# Fitting an antibody to a charged face of Csx3

How does a binder grip a surface where acids, bases and hydrophobic side chains lie side by side? This site on the bacterial CRISPR-associated protein Csx3 posed that problem: a charge that complements one residue can repel its neighbor. No assay was performed, and all structures and effects on binding were model predictions.

Target sequence: MNSYKVTLGQEEDGSSLLKLAFGEPASNGEIVVDAVTAIHALDLKGGRLIRINGPASLPVAVAISHEVGHKYGVVAVWDPKIGKYVVAISHDPDLRIGDLID

Starting antibody Fv: VH: QVQLQESGPGLVKPSETLSLTCTVSGGSISSSRDYWGWIRQPPGKGLEWIGSIYHNGNTSYNPSLKSRVTISVDTSKNQFSLKMNSMTAADTAVYYCARQEYVRDERRGRVWYLVFGYWGQGTLVTVSS VL: QSALTQPPSVSGAPGQRVAISCTGSSANSGKGSTVHWYQQLPRTAPKLLIYGGDQRPSGVPDRFSGSQSGTSASLVITGLQPEDEADYFCQSTDSFLSMLVFGTGTKVTVL

Folding the sequences together gives this model.
């Protein structure tokens, strides 16, 4: 049973986009395991920036961020209220935690 | 100061493959956190983004062109390249390479925008039999 | 396939004010998306003119200004000069299609 989907897309600037979506109904513990499994199945190459967009519980968000945080200089997460990506993890001297990316 | 220069053939026959190279000087692709793009402009018409690349080889492409476009980078030569298959007369255009960079909003705090800050001079590619 | 519409041309005499609109369709590219402006002088490459809707890069005269609200953006040139005769393009993103989109372009003619 696949309770959570993580797909790797492209952005217009060459950065990666993780698209998140719920699959079949499951407990949150099962959803976290499926999320990590889905990320491990991706061929993540790393880069300057990865964007994350889609529905996630806090445990899922933490697990996903852990899996990608070492491969990318910046991890930025979509905030639908602001309408921008918020930098959550940064190893970049310019794009800092809390910065907004359009 | 960064400079970009396109090179490649100015004439391509229909159905053949276009190959263009952009040589970067005054800066290093491999140490840059910027993105490198290709844009084209048919004579007397507007601009069309073709695609962009990061120095690690990650690419993005205009969906309408993706099936016939490959962008690559050679960091040892400080160059990035465009290959476009199956050229037609509709592909006649000036082709530009450009550097994409994040610039900060100076009024609204730390908001960043991706812009095309540096452009090559452009090279006309004509597709004609 | 551009989602950003501009008037094809505008004109003015030296010293006058001209305005160029850039309007997104009902797609996401013009809604909430930030618009940038490029100036293309005859037979030259485009140059960044305005970013972030209203920010001037170093070296751009203050007679160029930008504004943005909703799905609409505007570039205004006050005190129009002969050297401002150029094509002007807005640019944004279409996050639904994951692509960079340029406007249809506006030719500014100085009379």
């Amino acid at each position: 049973m696949n309770s959570y989907k993580v797909t790797l897309g492209q952005e217009e600037d060459g950065s990666s986009l993780l698209k998140l979506a719920f699959g079949e109904p499951a407990s949150n513990g099962e959803i976290v395991v499926d999320a990590v499994t889905a990320i491990h199945a991706l061929d993540l190459k790393g880069g300057r920036l990865i964007r994350i967009n889609g529905p996630a519980s806090l445990p899922v968000a933490v697990a996903i961020s852990h899996e990608v945080g070492h491969k990318y200089g910046v991890v930025a997460v979509w905030d639908p209220k602001i309408g921008k990506y918020v930098v959550a993890i940064s190893h970049d001297p310019d794009l800092r935690i809390g910065d907004l990316i359009d | 100061q960064v400079q970009l220069q396109e090179s490649g053939p100015g004439l391509v026959k229909p159905s053949e493959t276009l190959s263009l190279t952009c040589t970067v000087s005054g800066g290093s692709i491999s140490s840059s956190r910027d993105y490198w793009g290709w844009i084209r402009q048919p004579p007397g018409k507007g601009l069309e983004w073709i695609g962009s690349i990061y120095h690690n080889g990650n690419t993005s492409y205009n969906p309408s062109l993706k099936s016939r476009v490959t962008i690559s980078v050679d960091t040892s030569k400080n160059q990035f390249s465009l290959k476009m298959n199956s050229m037609t007369a509709a592909d006649t255009a000036v082709y530009y390479c450009a550097r994409q960079e994040y610039v900060r909003d100076e009024r609204r705090g730390r908001v960043w925008y991706l812009v095309f800050g540096y452009w090559g001079q452009g090279t006309l590619v004509t597709v004609s039999s | 396939q551009s989602a950003l519409t501009q008037p094809p041309s505008v004109s003015g005499a030296p010293g006058q004010r001209v305005a160029i609109s850039c309007t997104g369709s009902s797609a996401n590219s013009g809604k909430g998306s930030t618009v940038h402006w490029y100036q293309q002088l005859p037979r030259t490459a485009p140059k960044l003119l305005i970013y972030g809707g209203d920010q001037r890069p170093s070296g751009v005269p203050d007679r160029f200004s930008g504004s943005q609200s909703g799905t609409s953006a505007s570039l205004v040139i006050t005190g129009l000069q002969p050297e401002d005769e150029a094509d002007y393009f807005c640019q944004s993103t279409d996050s639904f299609l994951s692509m960079l989109v340029f406007g249809t372009g506006t030719k500014v003619t100085v009379l």

H: and L: mark the antibody's heavy and light chains, numbered sequentially; unprefixed residues belong to the target. Each trial was compared with the baseline, the best design up to that point.

## Trial 1: H:Y54T and L:T93Y

H:Tyr54, in CDR-H2, packed against Gly47 and Arg48, while L:Thr93, in CDR-L3, touched Glu12. Exchanging their side chains had a large negative predicted effect. No reliable binding arrangement emerged. Lost packing at the first position or crowding at the second could have been responsible.

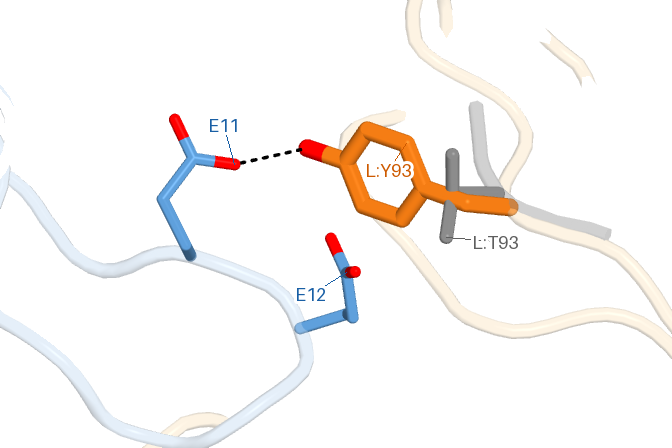
L:T93Y near Glu11 and Glu12, with the old side chain gray, the new one orange and target residues blue. In every panel, a dashed line is a polar contact in that particular model; the discussion ignores those that don't recur across predictions.

## Trial 2: H:N58K and H:R110D

H:Asn58 hydrogen-bonded to the Gly46 backbone. H:Arg110, in CDR-H3, lay against Arg96, formed a salt bridge with Asp99 and bonded to the backbones of Asp94 and Leu100. The predicted effect was strongly negative. The antibody settled differently, with H:Asp110 meeting Lys19 and Asn53 and H:Lys58 making no steady contact. Repulsion from Asp99 may have contributed.

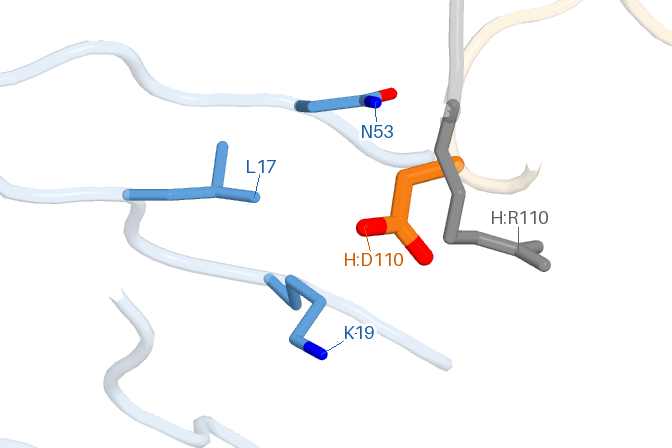
H:R110D with Leu17, Lys19 and Asn53, the old binder overlaid on the variant's pose.

## Trial 3: H:R110E

This substitution alone reversed the charge that had paired with Asp99. Its predicted effect was large and negative, and the antibody could not be placed confidently. Both acids tried here probably suffered from facing Asp94 and Asp99, despite Arg96 nearby.

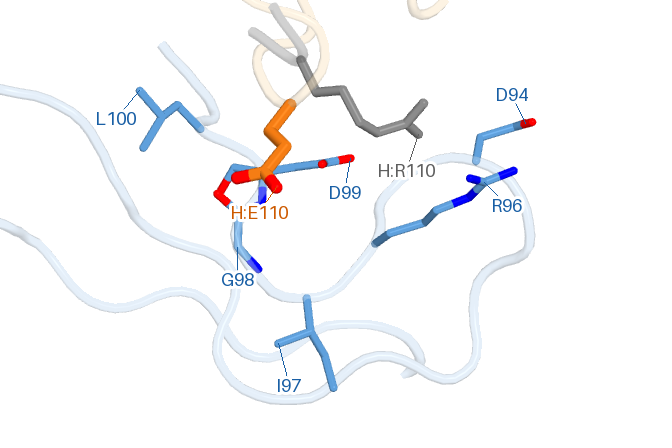
H:R110E overlaid on the baseline pose, with the target stretch Asp94 and Arg96 through Leu100.

## Trial 4: H:R33L and H:Y102L

H:Arg33, in CDR-H1, formed salt bridges with Asp92 and Asp94, packed against Arg48 and Pro93, and bonded to Arg48 through its backbone. H:Tyr102, in CDR-H3, hydrogen-bonded to Asp13 and Arg51 and touched Leu95 and Ile101. The predicted effect was negative. H:Leu33 still touched Arg48 and Pro93, and H:Leu102 touched Arg48 and Leu95, but the polar contacts vanished. Packing alone apparently could not compensate.

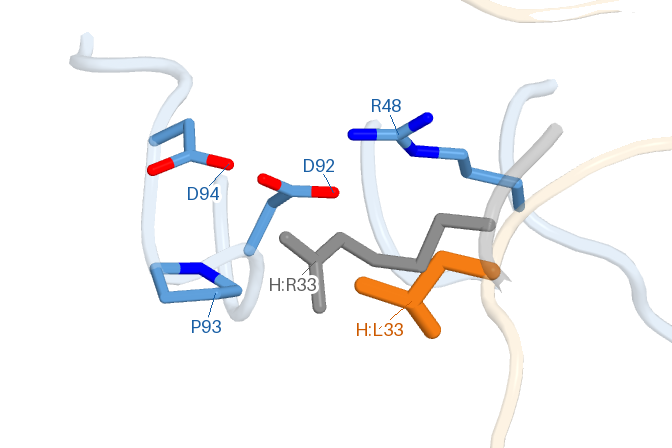
H:R33L with Arg48, Asp92, Pro93 and Asp94.

## Trial 5: H:Y54F

Phenylalanine removed only the hydroxyl from the ring lying against Gly47 and Arg48. The predicted effect came out negative. The same packing persisted and the hydroxyl had shown no bond to the target, so the contacts left this unexplained.

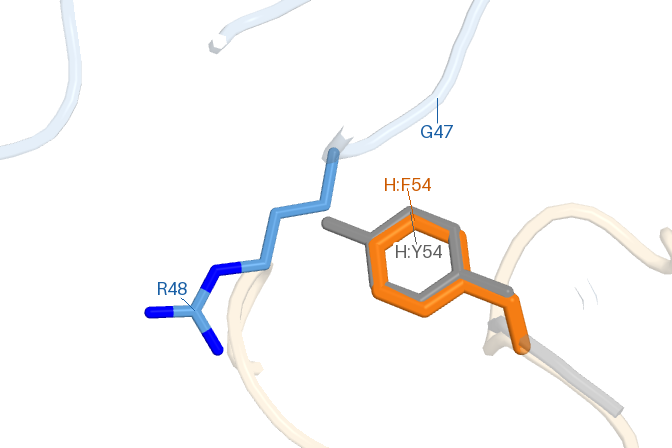
H:Y54F beside Gly47 and Arg48.

## Trial 6: H:L114N

H:Leu114, in CDR-H3, rested against Asp13. Asparagine was predicted to be about neutral, and the baseline stayed. It touched Asp13 too, suggesting that this contact did not need a hydrophobic side chain. Elsewhere, H:Asp34 gained a salt bridge with Arg48 and H:Ser60 lost its bond to Glu12.

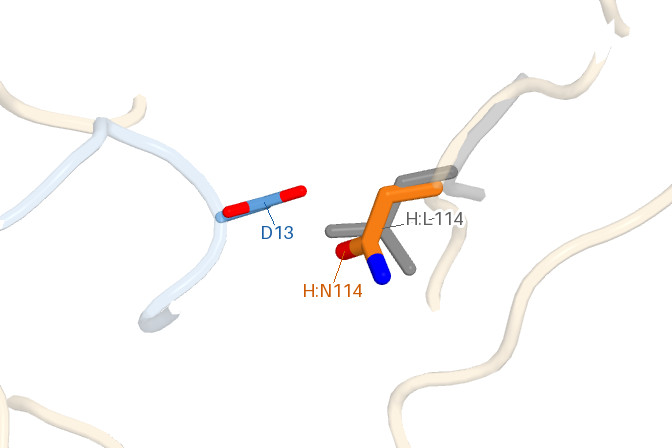
H:L114N beside Asp13.

## Trial 7: H:Y102R

Arginine replaced the ring that linked Asp13 and Arg51 with Leu95 and Ile101. A large negative effect was predicted. H:Arg102 formed a salt bridge with Asp13 and still touched Leu95, but sat close to Arg48 and Arg51. Their repulsion probably outweighed the new ion pair.

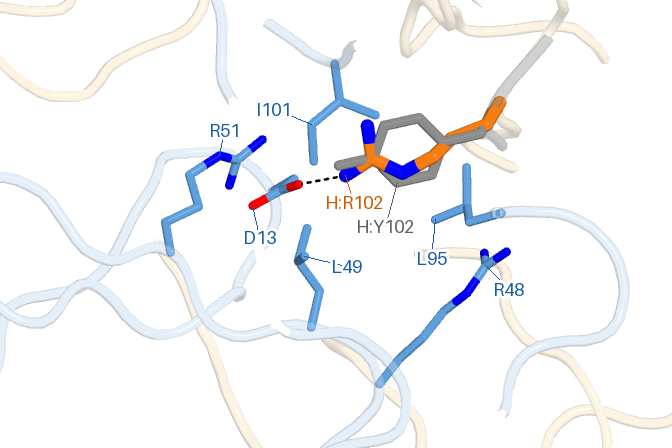
H:Y102R among Asp13, Arg48, Leu49, Arg51, Leu95 and Ile101.

## Trial 8: H:R33D and L:L100H

H:Arg33 paired with Asp92 and Asp94, and L:Leu100, in CDR-L3, packed against Glu12. Together the substitutions had a strongly negative predicted effect, leaving the binding arrangement uncertain. An acid facing those aspartates was a plausible cause, although the histidine's share was unknown.

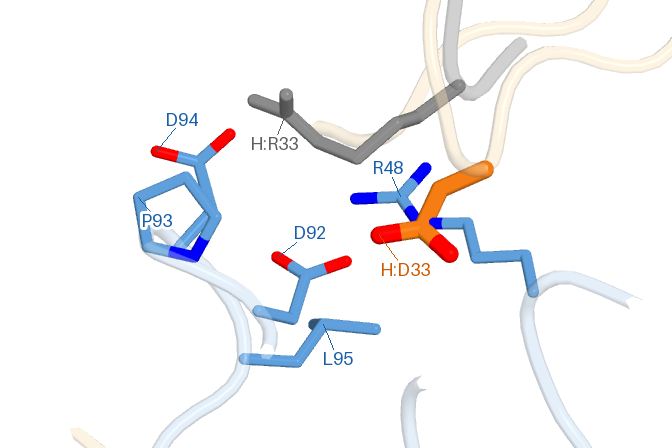
H:R33D overlaid on the baseline pose, with Arg48 and Asp92 through Leu95.

## Trial 9: H:Q100R and H:G117Q

In CDR-H3, H:Gln100 only grazed Asp13, and H:Gly117 had no steady target contact. The predicted effect was positive, and both substitutions entered the baseline. H:Arg100 formed a salt bridge with Glu12, while H:Gln117 stayed off the target. H:Thr59 gained a backbone bond to Gln10, and H:Tyr102 gained packing against Arg48 but lost its Asp13 bond. The salt bridge was a likely contributor, though neither substitution was tested alone.

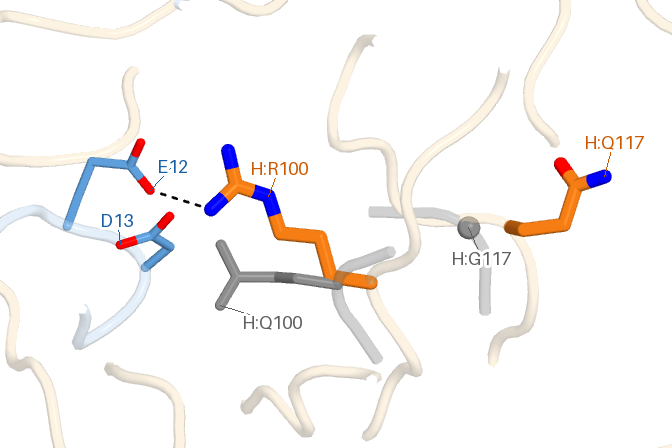
H:Q100R and H:G117Q with Glu12 and Asp13.

## Trial 10: H:Y102N

H:Tyr102 now packed against Arg48, Leu95 and Ile101. With asparagine, the predicted effect was sharply negative, and no dependable complex emerged. As leucine and arginine had also hinted, this position seemed to suit a broad, uncharged ring.

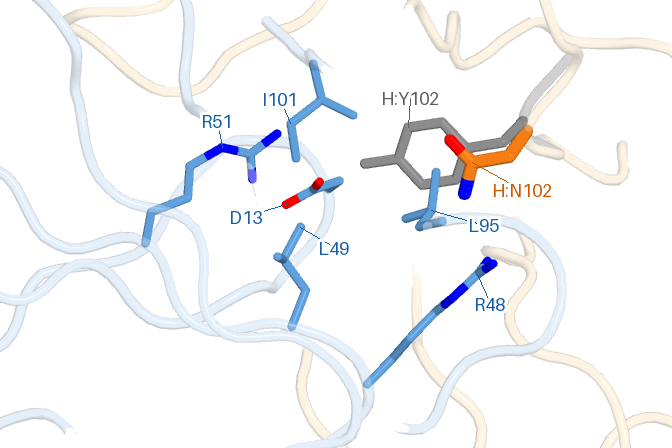
H:Y102N overlaid on the baseline pose, with Asp13, Arg48, Leu49, Arg51, Leu95 and Ile101.

## Trial 11: L:T34S

L:Thr34, in CDR-L1, hydrogen-bonded to Asp102. Serine had essentially no predicted effect and was not adopted. It bonded to Asp102 through both side chain and backbone, so threonine's methyl appeared dispensable.

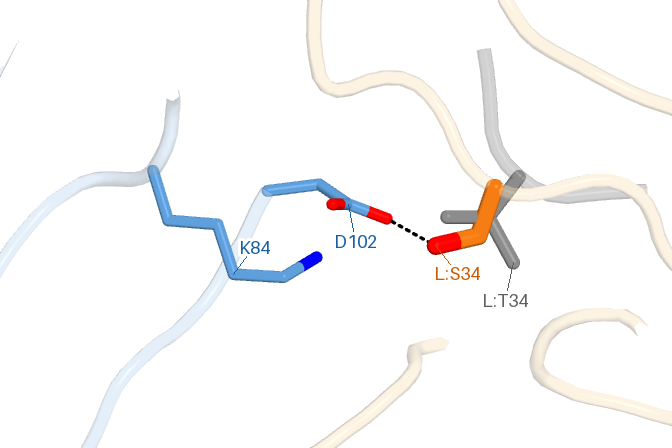
L:T34S near Lys84 and Asp102.

## Trial 12: H:Y54F and H:R100K

H:Tyr54 lay against Gly47 and Arg48, and H:Arg100 paired with Glu12. These conservative substitutions had a negative predicted effect. H:Phe54 kept its packing, while H:Lys100 touched Asp13 and made no salt bridge. Lysine's shorter reach may have mattered, but H:Y54F had already been unfavorable alone.

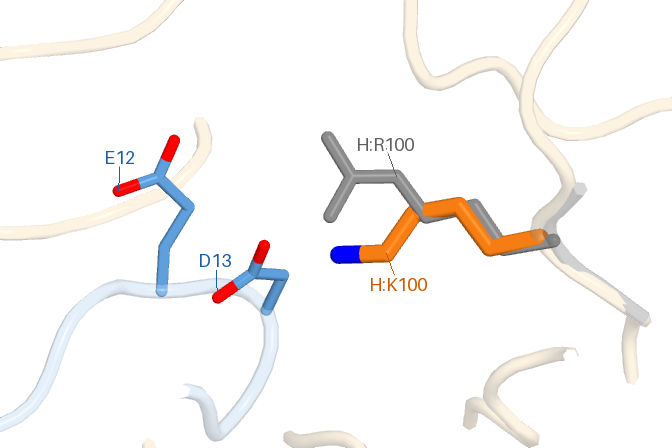
H:R100K with Glu12 and Asp13.

## Trial 13: H:Y35Q

H:Tyr35, in CDR-H1, packed against Asp13. For glutamine, the predicted effect was negative. It kept that contact and bonded to the Asp13 backbone, and H:Tyr54 gained a bond to Arg48. However, H:Arg33 lost its hold on Arg48 and Pro93, suggesting that the ring had helped position the loop.

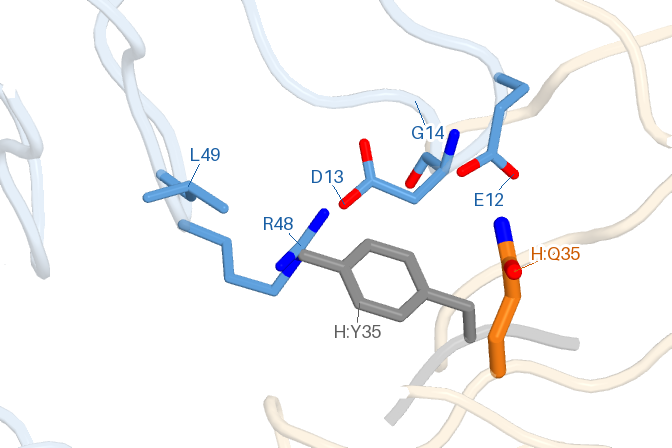
H:Y35Q with Glu12, Asp13, Gly14, Arg48 and Leu49.

## Trial 14: H:W112L

H:Trp112, in CDR-H3, packed against Asp94, Leu95 and Asp99, hydrogen-bonded to Asp99 and paired backbones with Leu100. Leucine gave a positive predicted effect and joined the baseline. It retained the Asp99 packing and backbone pairing. H:Arg104 took over the Asp99 salt bridge from H:Arg110, H:Tyr35 bonded to Arg48, and H:Asn58 bonded to the Gly14 backbone. The smaller side chain may have let the loops settle more closely.

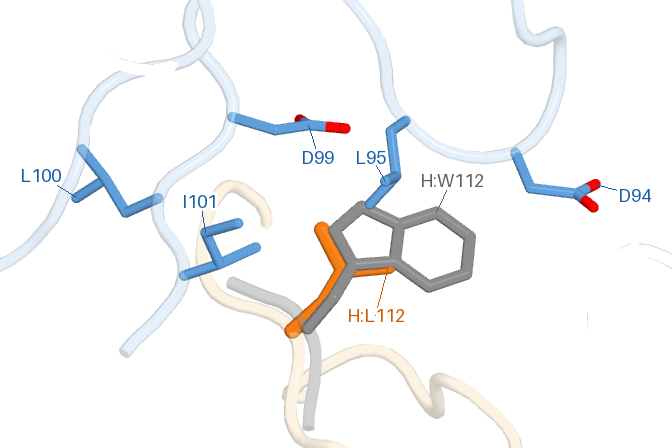
H:W112L with Asp94, Leu95, Asp99, Leu100 and Ile101.

## Trial 15: H:D34Y

H:Asp34, in CDR-H1, made only glancing contact with Arg48. The predicted effect of tyrosine was positive, and it was carried forward. It also only brushed Arg48. H:Ser32 gained a backbone bond to Arg48, but the H:Arg33 salt bridge to Asp92, the H:Tyr35 bond to Arg48 and the H:Tyr102 packing on Ile101 disappeared. These contacts offered no clear explanation.

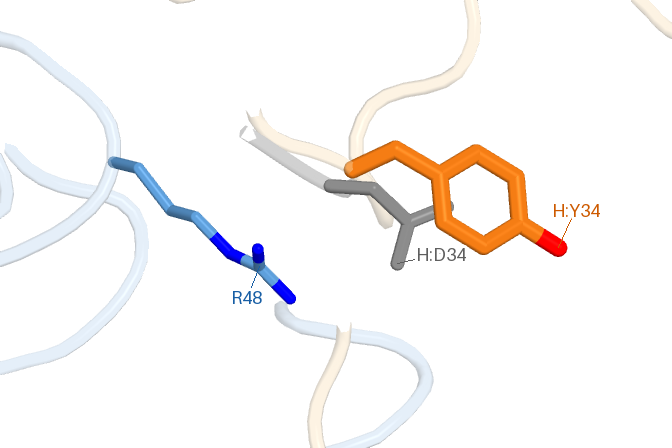
H:D34Y near Arg48.

## Trial 16: H:Y102K and H:R104Y

H:Tyr102 packed against Arg48 and Leu95, while H:Arg104 paired with Asp99 close to Arg96. The pair's predicted effect was large and negative. H:Lys102 formed a salt bridge with Asp94, and H:Tyr104 hydrogen-bonded to Arg96 and Asp99. These gains apparently could not replace the ring's packing and the Asp99 salt bridge. H:Arg33 also released Arg48 and Pro93.

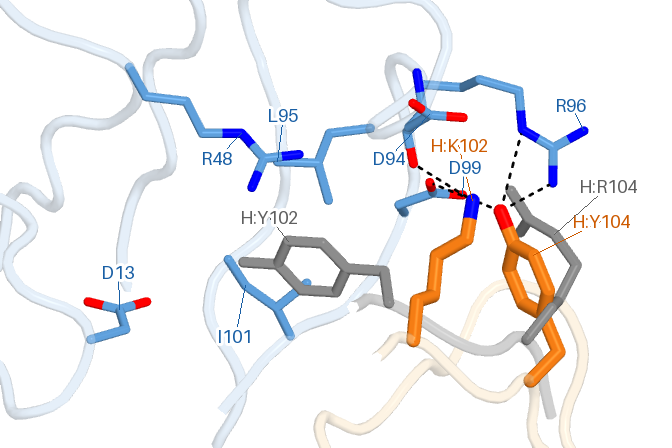
H:Y102K and H:R104Y with Asp13, Arg48, Asp94, Leu95, Arg96, Asp99 and Ile101.

## Trial 17: H:R33I and H:Y35L

H:Arg33 bonded to Arg48, touched Pro93 and paired with Asp94, while H:Tyr35 packed against Arg48. The predicted effect proved negative. H:Ile33 merely touched Asp94, H:Leu35 touched Asp13, and H:Tyr102 also left Arg48. Losing the salt bridge and the grip on Arg48 probably both contributed.

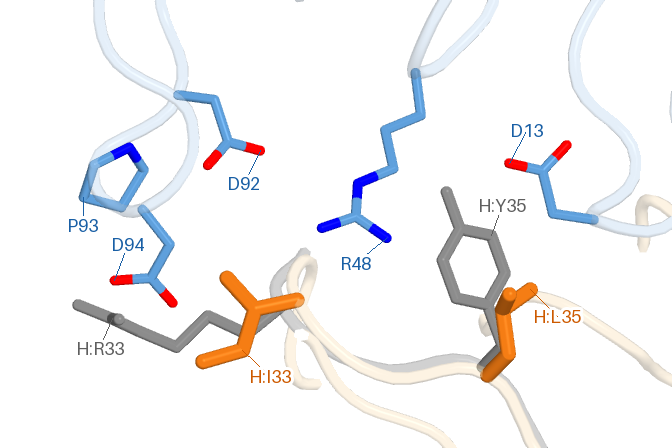
H:R33I and H:Y35L with Asp13, Arg48, Asp92, Pro93 and Asp94.

## The resulting design

The best design combined H:D34Y, H:Q100R, H:W112L and H:G117Q. Relative to the start, the predicted effect was large and positive, and the interface was modelled confidently.

Final sequence: VH: QVQLQESGPGLVKPSETLSLTCTVSGGSISSSRYYWGWIRQPPGKGLEWIGSIYHNGNTSYNPSLKSRVTISVDTSKNQFSLKMNSMTAADTAVYYCARREYVRDERRGRVLYLVFQYWGQGTLVTVSS VL: QSALTQPPSVSGAPGQRVAISCTGSSANSGKGSTVHWYQQLPRTAPKLLIYGGDQRPSGVPDRFSGSQSGTSASLVITGLQPEDEADYFCQSTDSFLSMLVFGTGTKVTVL

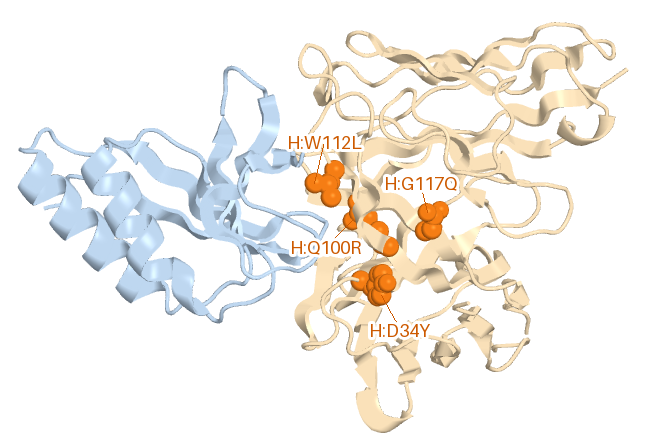
The final complex, with the target pale blue, the binder pale orange and substituted side chains as orange spheres.

## What the predictions favored

The predictions favored arginines facing the target's acids: H:Arg33 at Asp94, H:Arg100 at Glu12 and H:Arg104 at Asp99, although that evidence came from paired substitutions. Around Arg48 they favored tyrosines at H:35, H:54 and H:102, with the last also covering Leu95. Tyrosine at H:34 helped for unclear reasons.

Along the target's strand, H:Arg110 and H:Leu112 paired backbones with Leu100, H:Val111 packed against Lys84 and Leu100, and leucine was preferred to tryptophan at H:112. H:114 tolerated leucine or asparagine, and L:34 accepted either small hydroxyl side chain.

The predictions argued against acids at H:110 and probably H:33, positive or small side chains at H:102, and trimming the tyrosines around Arg48, even when the replacement made a new polar contact.